# Nanobody mutations against a HigA family antidote protein

The target was a HigA family addiction module antidote protein from Pseudomonadota.

Target sequence: MDTHLHHPHPGAILREDVLPALGLTVTEAAAQLDVTRATLSRVLNGRAAVSPEMALRIEAWLGRDRGGDAGLWLRMQANFDRHAAELRLRDHPLRVMRAPEAVPA

Starting nanobody, numbered sequentially: QVQLQESGGGLVQPGGSLRLSCAASGSSVELILAGWYRQPPGKQREWVATITRSGDTFYADSVKGRFAISRDNAKNTVYLQMNDLKPEDTAVYYCNAITRYGISWGQGTQVTVSS

Co-folded model of the target and the binder:
């Protein structure tokens, strides 16, 4: 089952698309982003999320006018996480009760 | 390398619609991360919408629900359908794309929303 066909982890976009377009190695990109190579590698391989701090680093790195808007990268991460959770839960449906209506004081 | 050309801008009344196109020359080039940006008069360029290679779409809060980004891979073209236009949407609209050959920008198309 290929669970990533429609919603790739944003790290895969960086690894497969952004870094090659910029002509950068992982080591060079990590230096420019001011993170360790290990930190960046975990994101590129989908082992770590694009955190709010990492999203801000990408924004400073690429600029908002070159696809680096931090909000964009955070939305991509959230979209991936939601889809992954939906796939995990297809065989284990949630049985969440509807919240009660608020009671006036 | 890859050249982008916007079209479809113009003058429109509030509440109206426009459809912008961004055509990539250099056919067979995959548009990996494509988007629309705008520069209102006297302001900085701001992000509007993005479409990924897989077709996922993302929008700035100010346009969500009114604008729709789409792509036609056979034509290497990205579109921005703009509905319910407001005076605040007045700007030069730029398309941008990441490809395997680098990052490319179009020259911009003017959108003016005025009565």
């Amino acid at each position: 089952m290929d669970t990533h066909l429609h919603h790739p982890h944003p790290g895969a976009i960086l690894r497969e698309d952004v870094l090659p377009a910029l002509g950068l190695t992982v080591t060079e990109a990590a230096a420019q982003l001011d993170v360790t190579r290990a930190t960046l590698s975990r994101v590129l391989n989908g082992r770590a999320a694009v955190s709010p701090e990492m999203a801000l680093r990408i924004e400073a790195w690429l600029g908002r006018d070159r696809g680096g808007d931090a909000g964009l990268w955070l939305r991509m991460q959230a979209n991936f996480d939601r889809h992954a959770a939906e796939l995990r839960l297809r065989d284990h449906p949630l049985r969440v009760m509807r919240a009660p209506e608020a009671v006036p004081a | 390398q890859v050249q982008l050309q916007e079209s479809g801008g113009g003058l429109v009344q509030p509440g109206g619609s426009l459809r912008l196109s961004c055509a990539a020359s250099g056919s067979s080039v995959e548009l990996i991360l494509a988007g629309w940006y705008r520069q209102p008069p006297g302001k900085q360029r701001e992000w509007v919408a993005t479409i990924t290679r897989s077709g996922d779409t993302f929008y700035a809060d100010s346009v969500k629900g009114r604008f729709a980004i789409s792509r036609d891979n056979a034509k290497n073209t990205v579109y921005l359908q703009m509905n319910d236009l407001k005076p605040e949407d007045t700007a030069v609209y730029y398309c941008n794309a990441i490809t395997r050959y680098g990052i490319s920008w179009g020259q911009g198309t003017q959108v003016t929303v005025s009565s």

All structures were computed, and every reported effect rests on a model's assessment of the interface rather than on measurement.

## CDR2 and CDR1

In trial 1, T57I appeared unfavorable to predicted binding. Neither the starting design nor this CDR2 variant could be placed reliably on the target, so no contacts explained the decline.

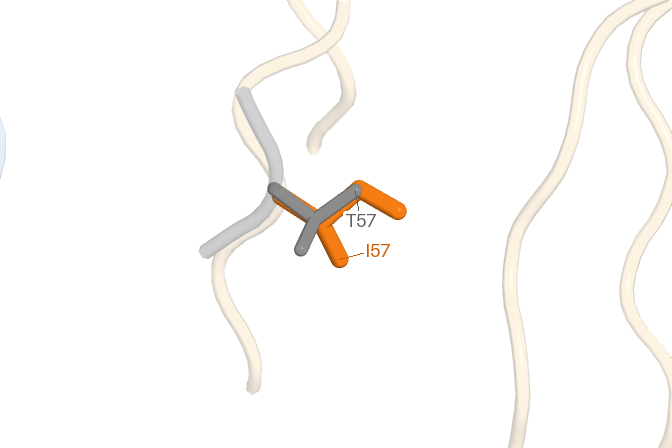
T57I, with no target residue near enough to draw; close-ups show old side chains in gray, new ones in orange and target residues in blue. Dashes in these pictures mark polar contacts in a single prediction; the discussion ignores those that don't recur across predictions.

In trial 2, T52K rendered the modelled binder less sticky toward the target. It put a long, positive side chain into CDR2, but the binding position remained uncertain.

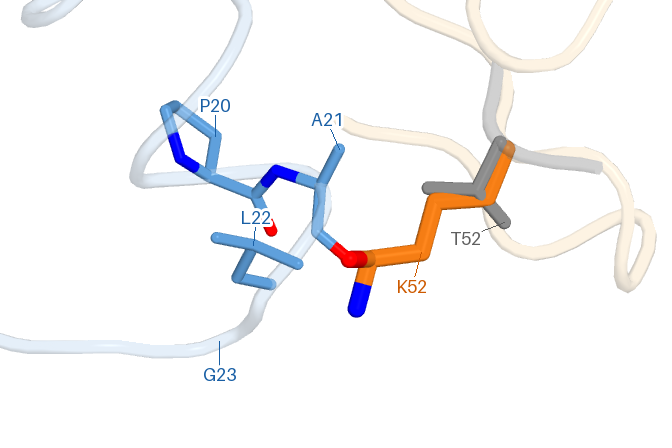
T52K, with the old binder laid onto the new pose, beside target Pro20, Ala21, Leu22 and Gly23.

Trial 3 tested D56T, which lowered predicted affinity. CDR2 lost a negative charge, again without a dependable complex to interpret, and the starting design remained the running best.

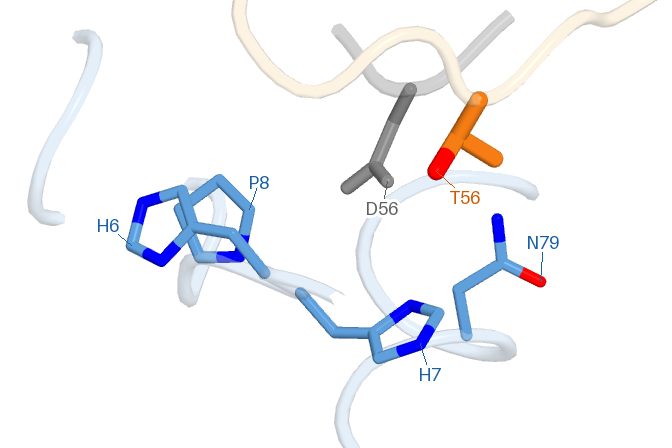
D56T with target His6, His7, Pro8 and Asn79.

Given I32A in trial 4, the model expected greatly improved binding. A well-defined complex emerged, in which Ala32 of CDR1 packed against target Asp17. The smaller side chain may have let the loop approach where isoleucine could not. This variant became the running best.

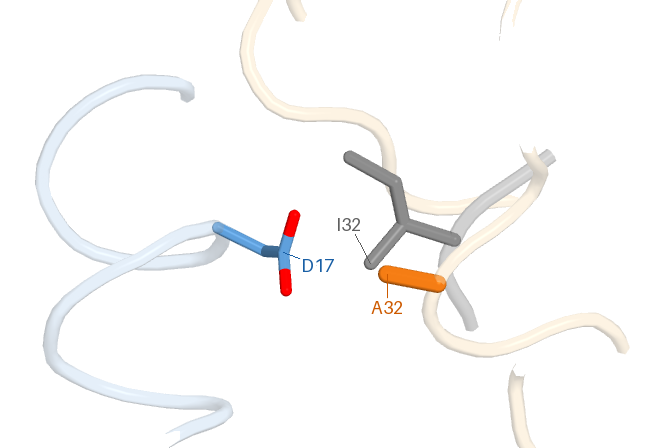
I32A with target Asp17.

## The CDR2 face and neighboring loops

In trial 5, L33I+R53Y+F58L+G102R appeared strongly unfavorable to predicted binding. Previously, binder Leu33 had packed on target Ile13, and binder Arg53 had formed a salt bridge with target Asp17. The binder's Phe58 had covered the target's Leu72, Arg75, Met76 and Asn79, while its Gly102 grazed target Ala21. The variant had no reliable placement, and no single mutation could be blamed.

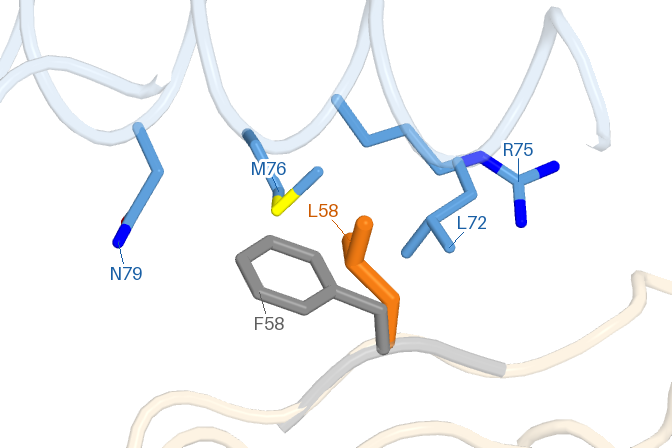
F58L, with the variant laid onto the earlier pose, beside target Leu72, Arg75, Met76 and Asn79.

In trial 6, S54F+F58V+Y59H+T99N left the modelled binder about as sticky as the running best. Binder Phe54 packed on target Pro8 and Ile13, where serine had only brushed His7 and Pro8. Binder Val58 kept only target Leu72 from the broad phenylalanine footprint. The binder's His59 lost tyrosine's faint contact with target Arg75, and its Asn99, like threonine, skimmed target Asp17 and Ala21. Gains and losses may have cancelled, and the set was not retained.

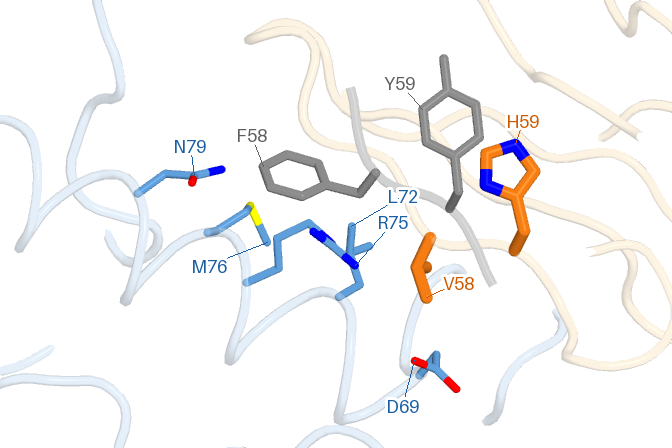
F58V+Y59H with target Asp69, Leu72, Arg75, Met76 and Asn79.

## CDR3 and surrounding loop positions

Trial 7 tested I103W, which raised predicted affinity. Ile103 of CDR3 had packed only on target Arg66. Tryptophan kept that contact, reached target Val18, Ala21, Leu22 and Leu62, and hydrogen-bonded to the Arg66 backbone. Its large ring, which carries a hydrogen-bond donor, probably suited this hydrophobic patch with a polar edge. Binder Ile98 also gained packing on target Asp17. I103W joined I32A in the running best.

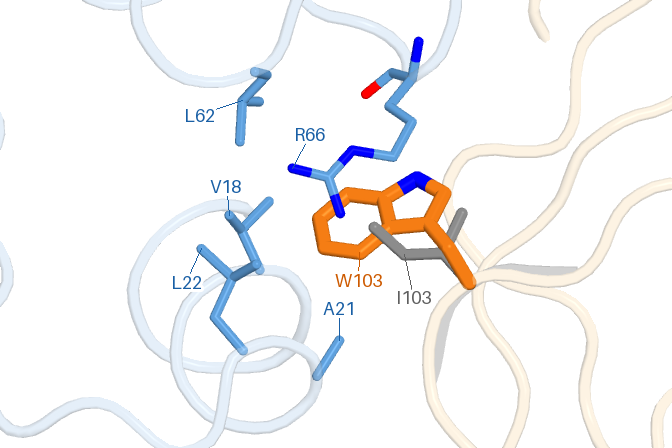
I103W with target Val18, Ala21, Leu22, Leu62 and Arg66.

Given T57I on this new background in trial 8, the model expected diminished binding. Neither residue touched the target consistently. Elsewhere, binder Leu33 replaced Thr52 against target Ile13, binder Ile98 left target Asp17 and Val18, and binder Arg100 gained a backbone hydrogen bond with target Ala21. Any effect was presumably indirect.

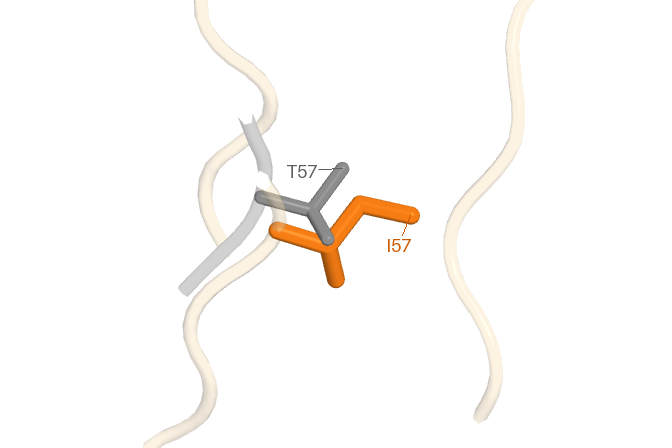
T57I, with no target residue near enough to draw.

In trial 9, V29S appeared unfavorable to predicted binding. This CDR1 position had no lasting target contact with either side chain. Several shifts from trial 8 recurred, and binder Ser54 lost its packing on target Pro8. Valine may have supported the loop's shape, but the contacts did not establish a cause.

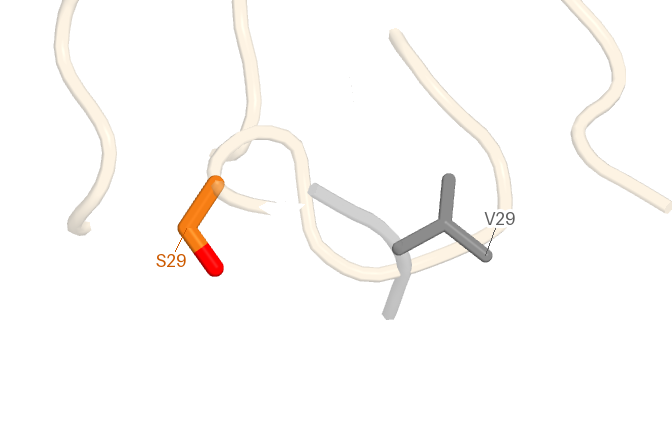
V29S, with the old binder laid onto the new pose and no target residue near enough to draw.

In trial 10, S28I rendered the modelled binder less sticky. The added hydrophobic bulk in CDR1 found no steady partner on the target, nor had serine. Neighboring contacts shifted much as in trial 9, leaving the decline unexplained.

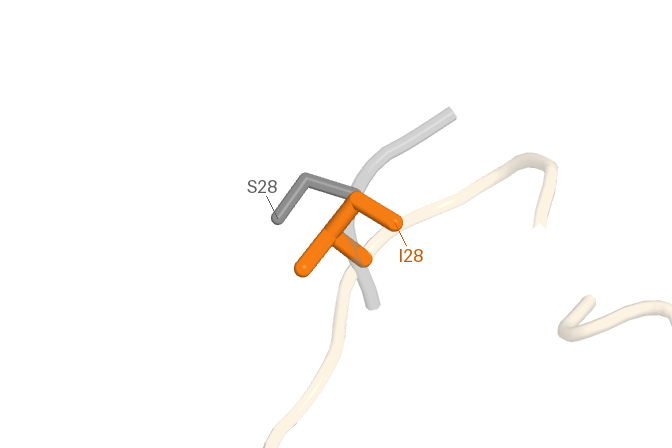
S28I, with no target residue near enough to draw.

## CDR2 at the target's N-terminal loop and Asp17

Trial 11 tested T52I+R53L+D56S+W103L, which sharply lowered predicted affinity. In the running best, binder Thr52 packed on target Ile13, binder Arg53 paired with target Asp17, and binder Asp56 hydrogen-bonded to target His7 and Asn79. All three were replaced along with the binder's Trp103, and the model could no longer place the nanobody with confidence. Their individual contributions could not be separated.

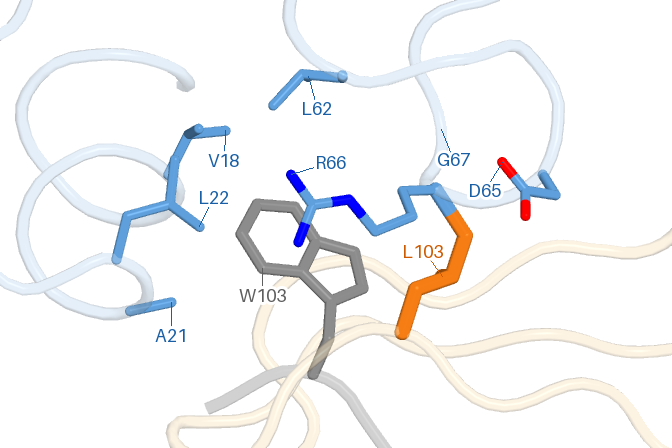
W103L with target Val18, Ala21, Leu22, Leu62, Asp65, Arg66 and Gly67.

Given D56P in trial 12, the model expected greatly diminished binding. Binder Asp56 had packed on target His7 and hydrogen-bonded to both His7 and Asn79, whereas proline only packed on target His6. Proline cannot supply those side-chain bonds and may also have distorted CDR2. Together with D56T, this suggested a preference for the carboxylate.

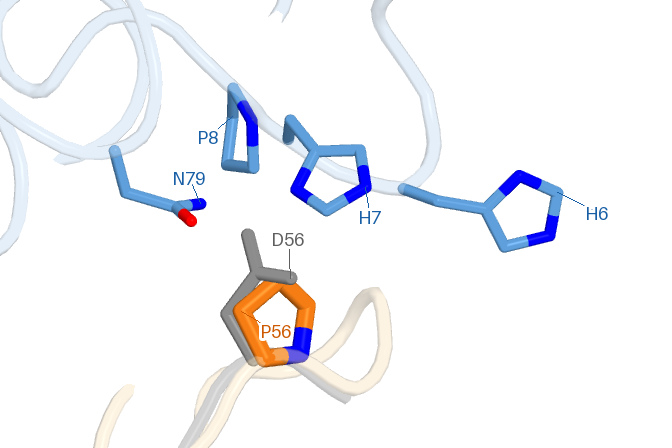
D56P with target His6, His7, Pro8 and Asn79.

In trial 13, S54I appeared strongly unfavorable to predicted binding. Isoleucine kept the packing on target Pro8 but lost serine's hydrogen bond to the target's His6 backbone. That loss, or poor accommodation of a branched side chain, may have been responsible. Bulk alone was a less likely cause, since phenylalanine had been tolerated here, albeit among other mutations on an earlier background.

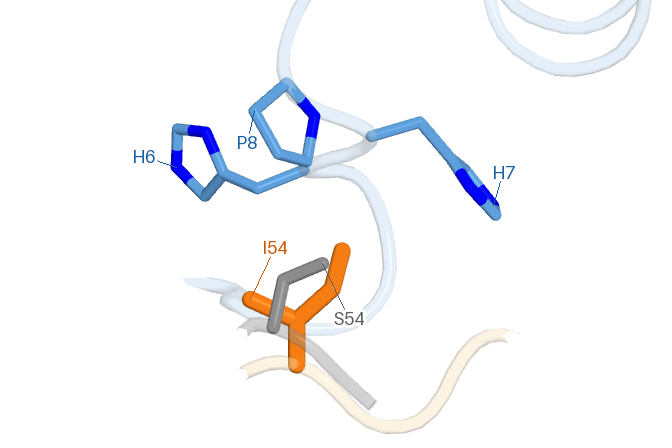
S54I with target His6, His7 and Pro8.

In trial 14, R53N made the modelled binder essentially no more or less sticky. The salt bridge to target Asp17 gave way to a glancing contact, suggesting that this charge pair contributed little net benefit. The running best kept Arg53.

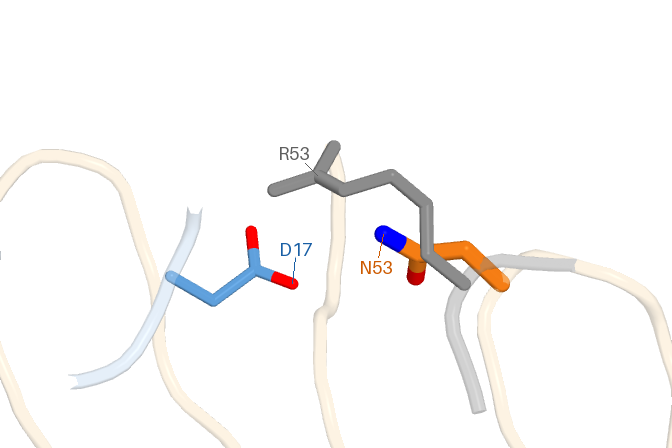
R53N with target Asp17.

## The interface margins and target helices

Trial 15 tested L31M+A34L+T57I+T99D, which raised predicted affinity. Binder positions 31, 34 and 57 had no steady target contact before or after, and Asp99 of CDR3 gained only light contact with target Asp17 and Ala21. Elsewhere, binder Arg45 hydrogen-bonded to the target's Asp65 backbone, the backbone of binder Tyr59 bonded to target Arg75, and binder Leu33 replaced Thr52 against target Ile13.

The gain may have come from a subtle repositioning, although similar shifts had accompanied earlier declines, and no single mutation could be credited. All four entered the running best, including T57I, which had twice been unfavorable alone.

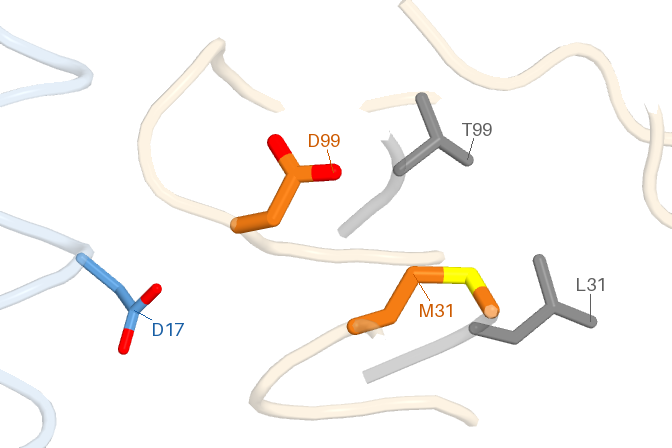
T99D+L31M, with the old binder laid onto the new pose, beside target Asp17.

Given I98P in trial 16, the model expected diminished binding. This CDR3 position exchanged faint contacts with target Arg66 and Gly67 for equally faint ones with Asp17 and Ala21. Despite some new packing elsewhere, the binder lost Arg45's hydrogen bond to target Asp65, Asp61's salt bridge with target Arg75, and Arg100's backbone bond to target Asp17. Proline's constrained backbone may have shifted the binder away from these polar partners.

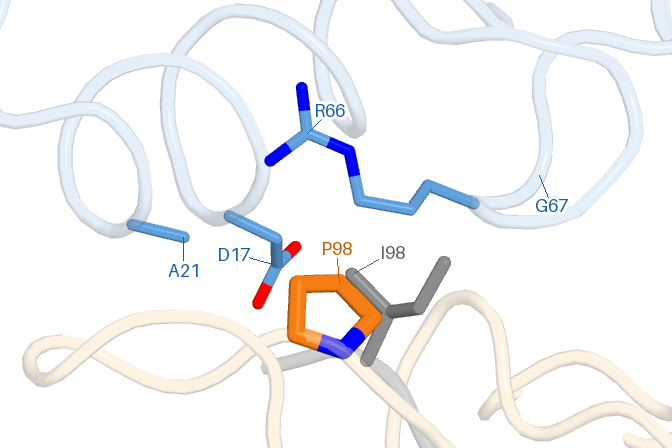
I98P with target Asp17, Ala21, Arg66 and Gly67.

In trial 17, L33M appeared inconsequential for predicted binding. Methionine packed on target Ile13 as leucine had, suggesting that either hydrophobic side chain served at this CDR1 position. Leucine was retained.

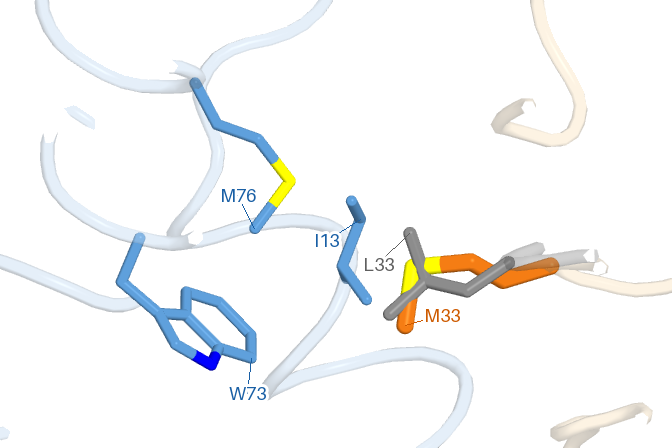
L33M with target Ile13, Trp73 and Met76.

In trial 18, F58Y left the modelled binder about as sticky as before. Tyrosine preserved the packing on target Leu72, Arg75, Met76 and Asn79 and added a hydrogen bond to Asn79. That bond may merely have repaid the cost of removing water from the hydroxyl. Phenylalanine was retained.

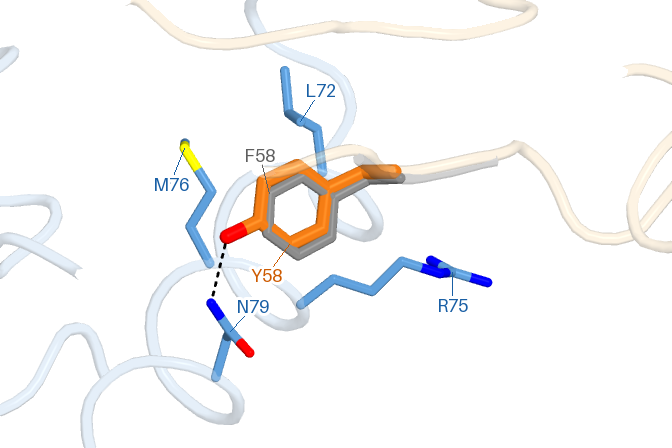
F58Y with target Leu72, Arg75, Met76 and Asn79.

## The complete interface

The best design came from trial 15 and carried L31M+I32A+A34L+T57I+T99D+I103W. Its interface was confidently modelled, and its predicted binding was far better than that of the starting nanobody.

Final sequence: QVQLQESGGGLVQPGGSLRLSCAASGSSVEMALLGWYRQPPGKQREWVATITRSGDIFYADSVKGRFAISRDNAKNTVYLQMNDLKPEDTAVYYCNAIDRYGWSWGQGTQVTVSS

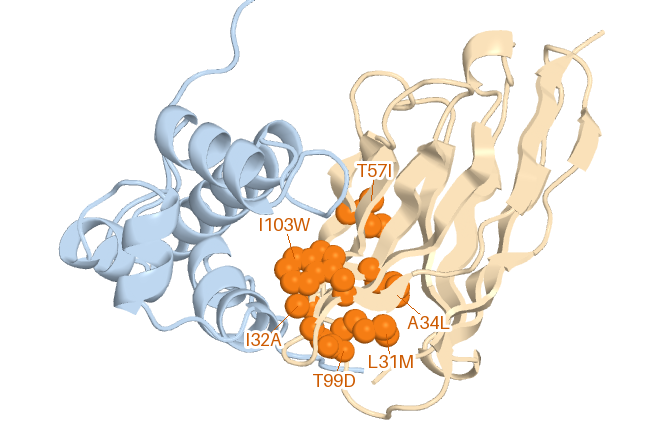
The final complex, with the target in pale blue, the binder in pale orange and side chains that differ from the start as orange spheres.

The predictions favored a small side chain at binder position 32, against target Asp17, and tryptophan at 103, against the target's Ala21, Leu22, Leu62 and Arg66. They also favored aspartate at 56, bonding to target His7 and Asn79, and serine over isoleucine at 54. Leucine or methionine suited position 33 against target Ile13. Either phenylalanine or tyrosine at 58 covered the target helix bearing Leu72, Arg75, Met76 and Asn79, whereas the salt bridge from position 53 appeared dispensable.

The nanobody framework completed the modelled interface, although it was not varied at these sites. Its Tyr37, Gln44, Arg45, Trp47 and Trp105 lay along the target stretch from Asp65 to Leu72, and its Asp61 paired with target Arg75.

The predictions argued against proline at binder positions 56 and 98, and against replacing several contacting residues together as in trials 5 and 11. Positions without steady target contact were not free to vary either: S28I, V29S and T57I each weakened predicted binding when made alone.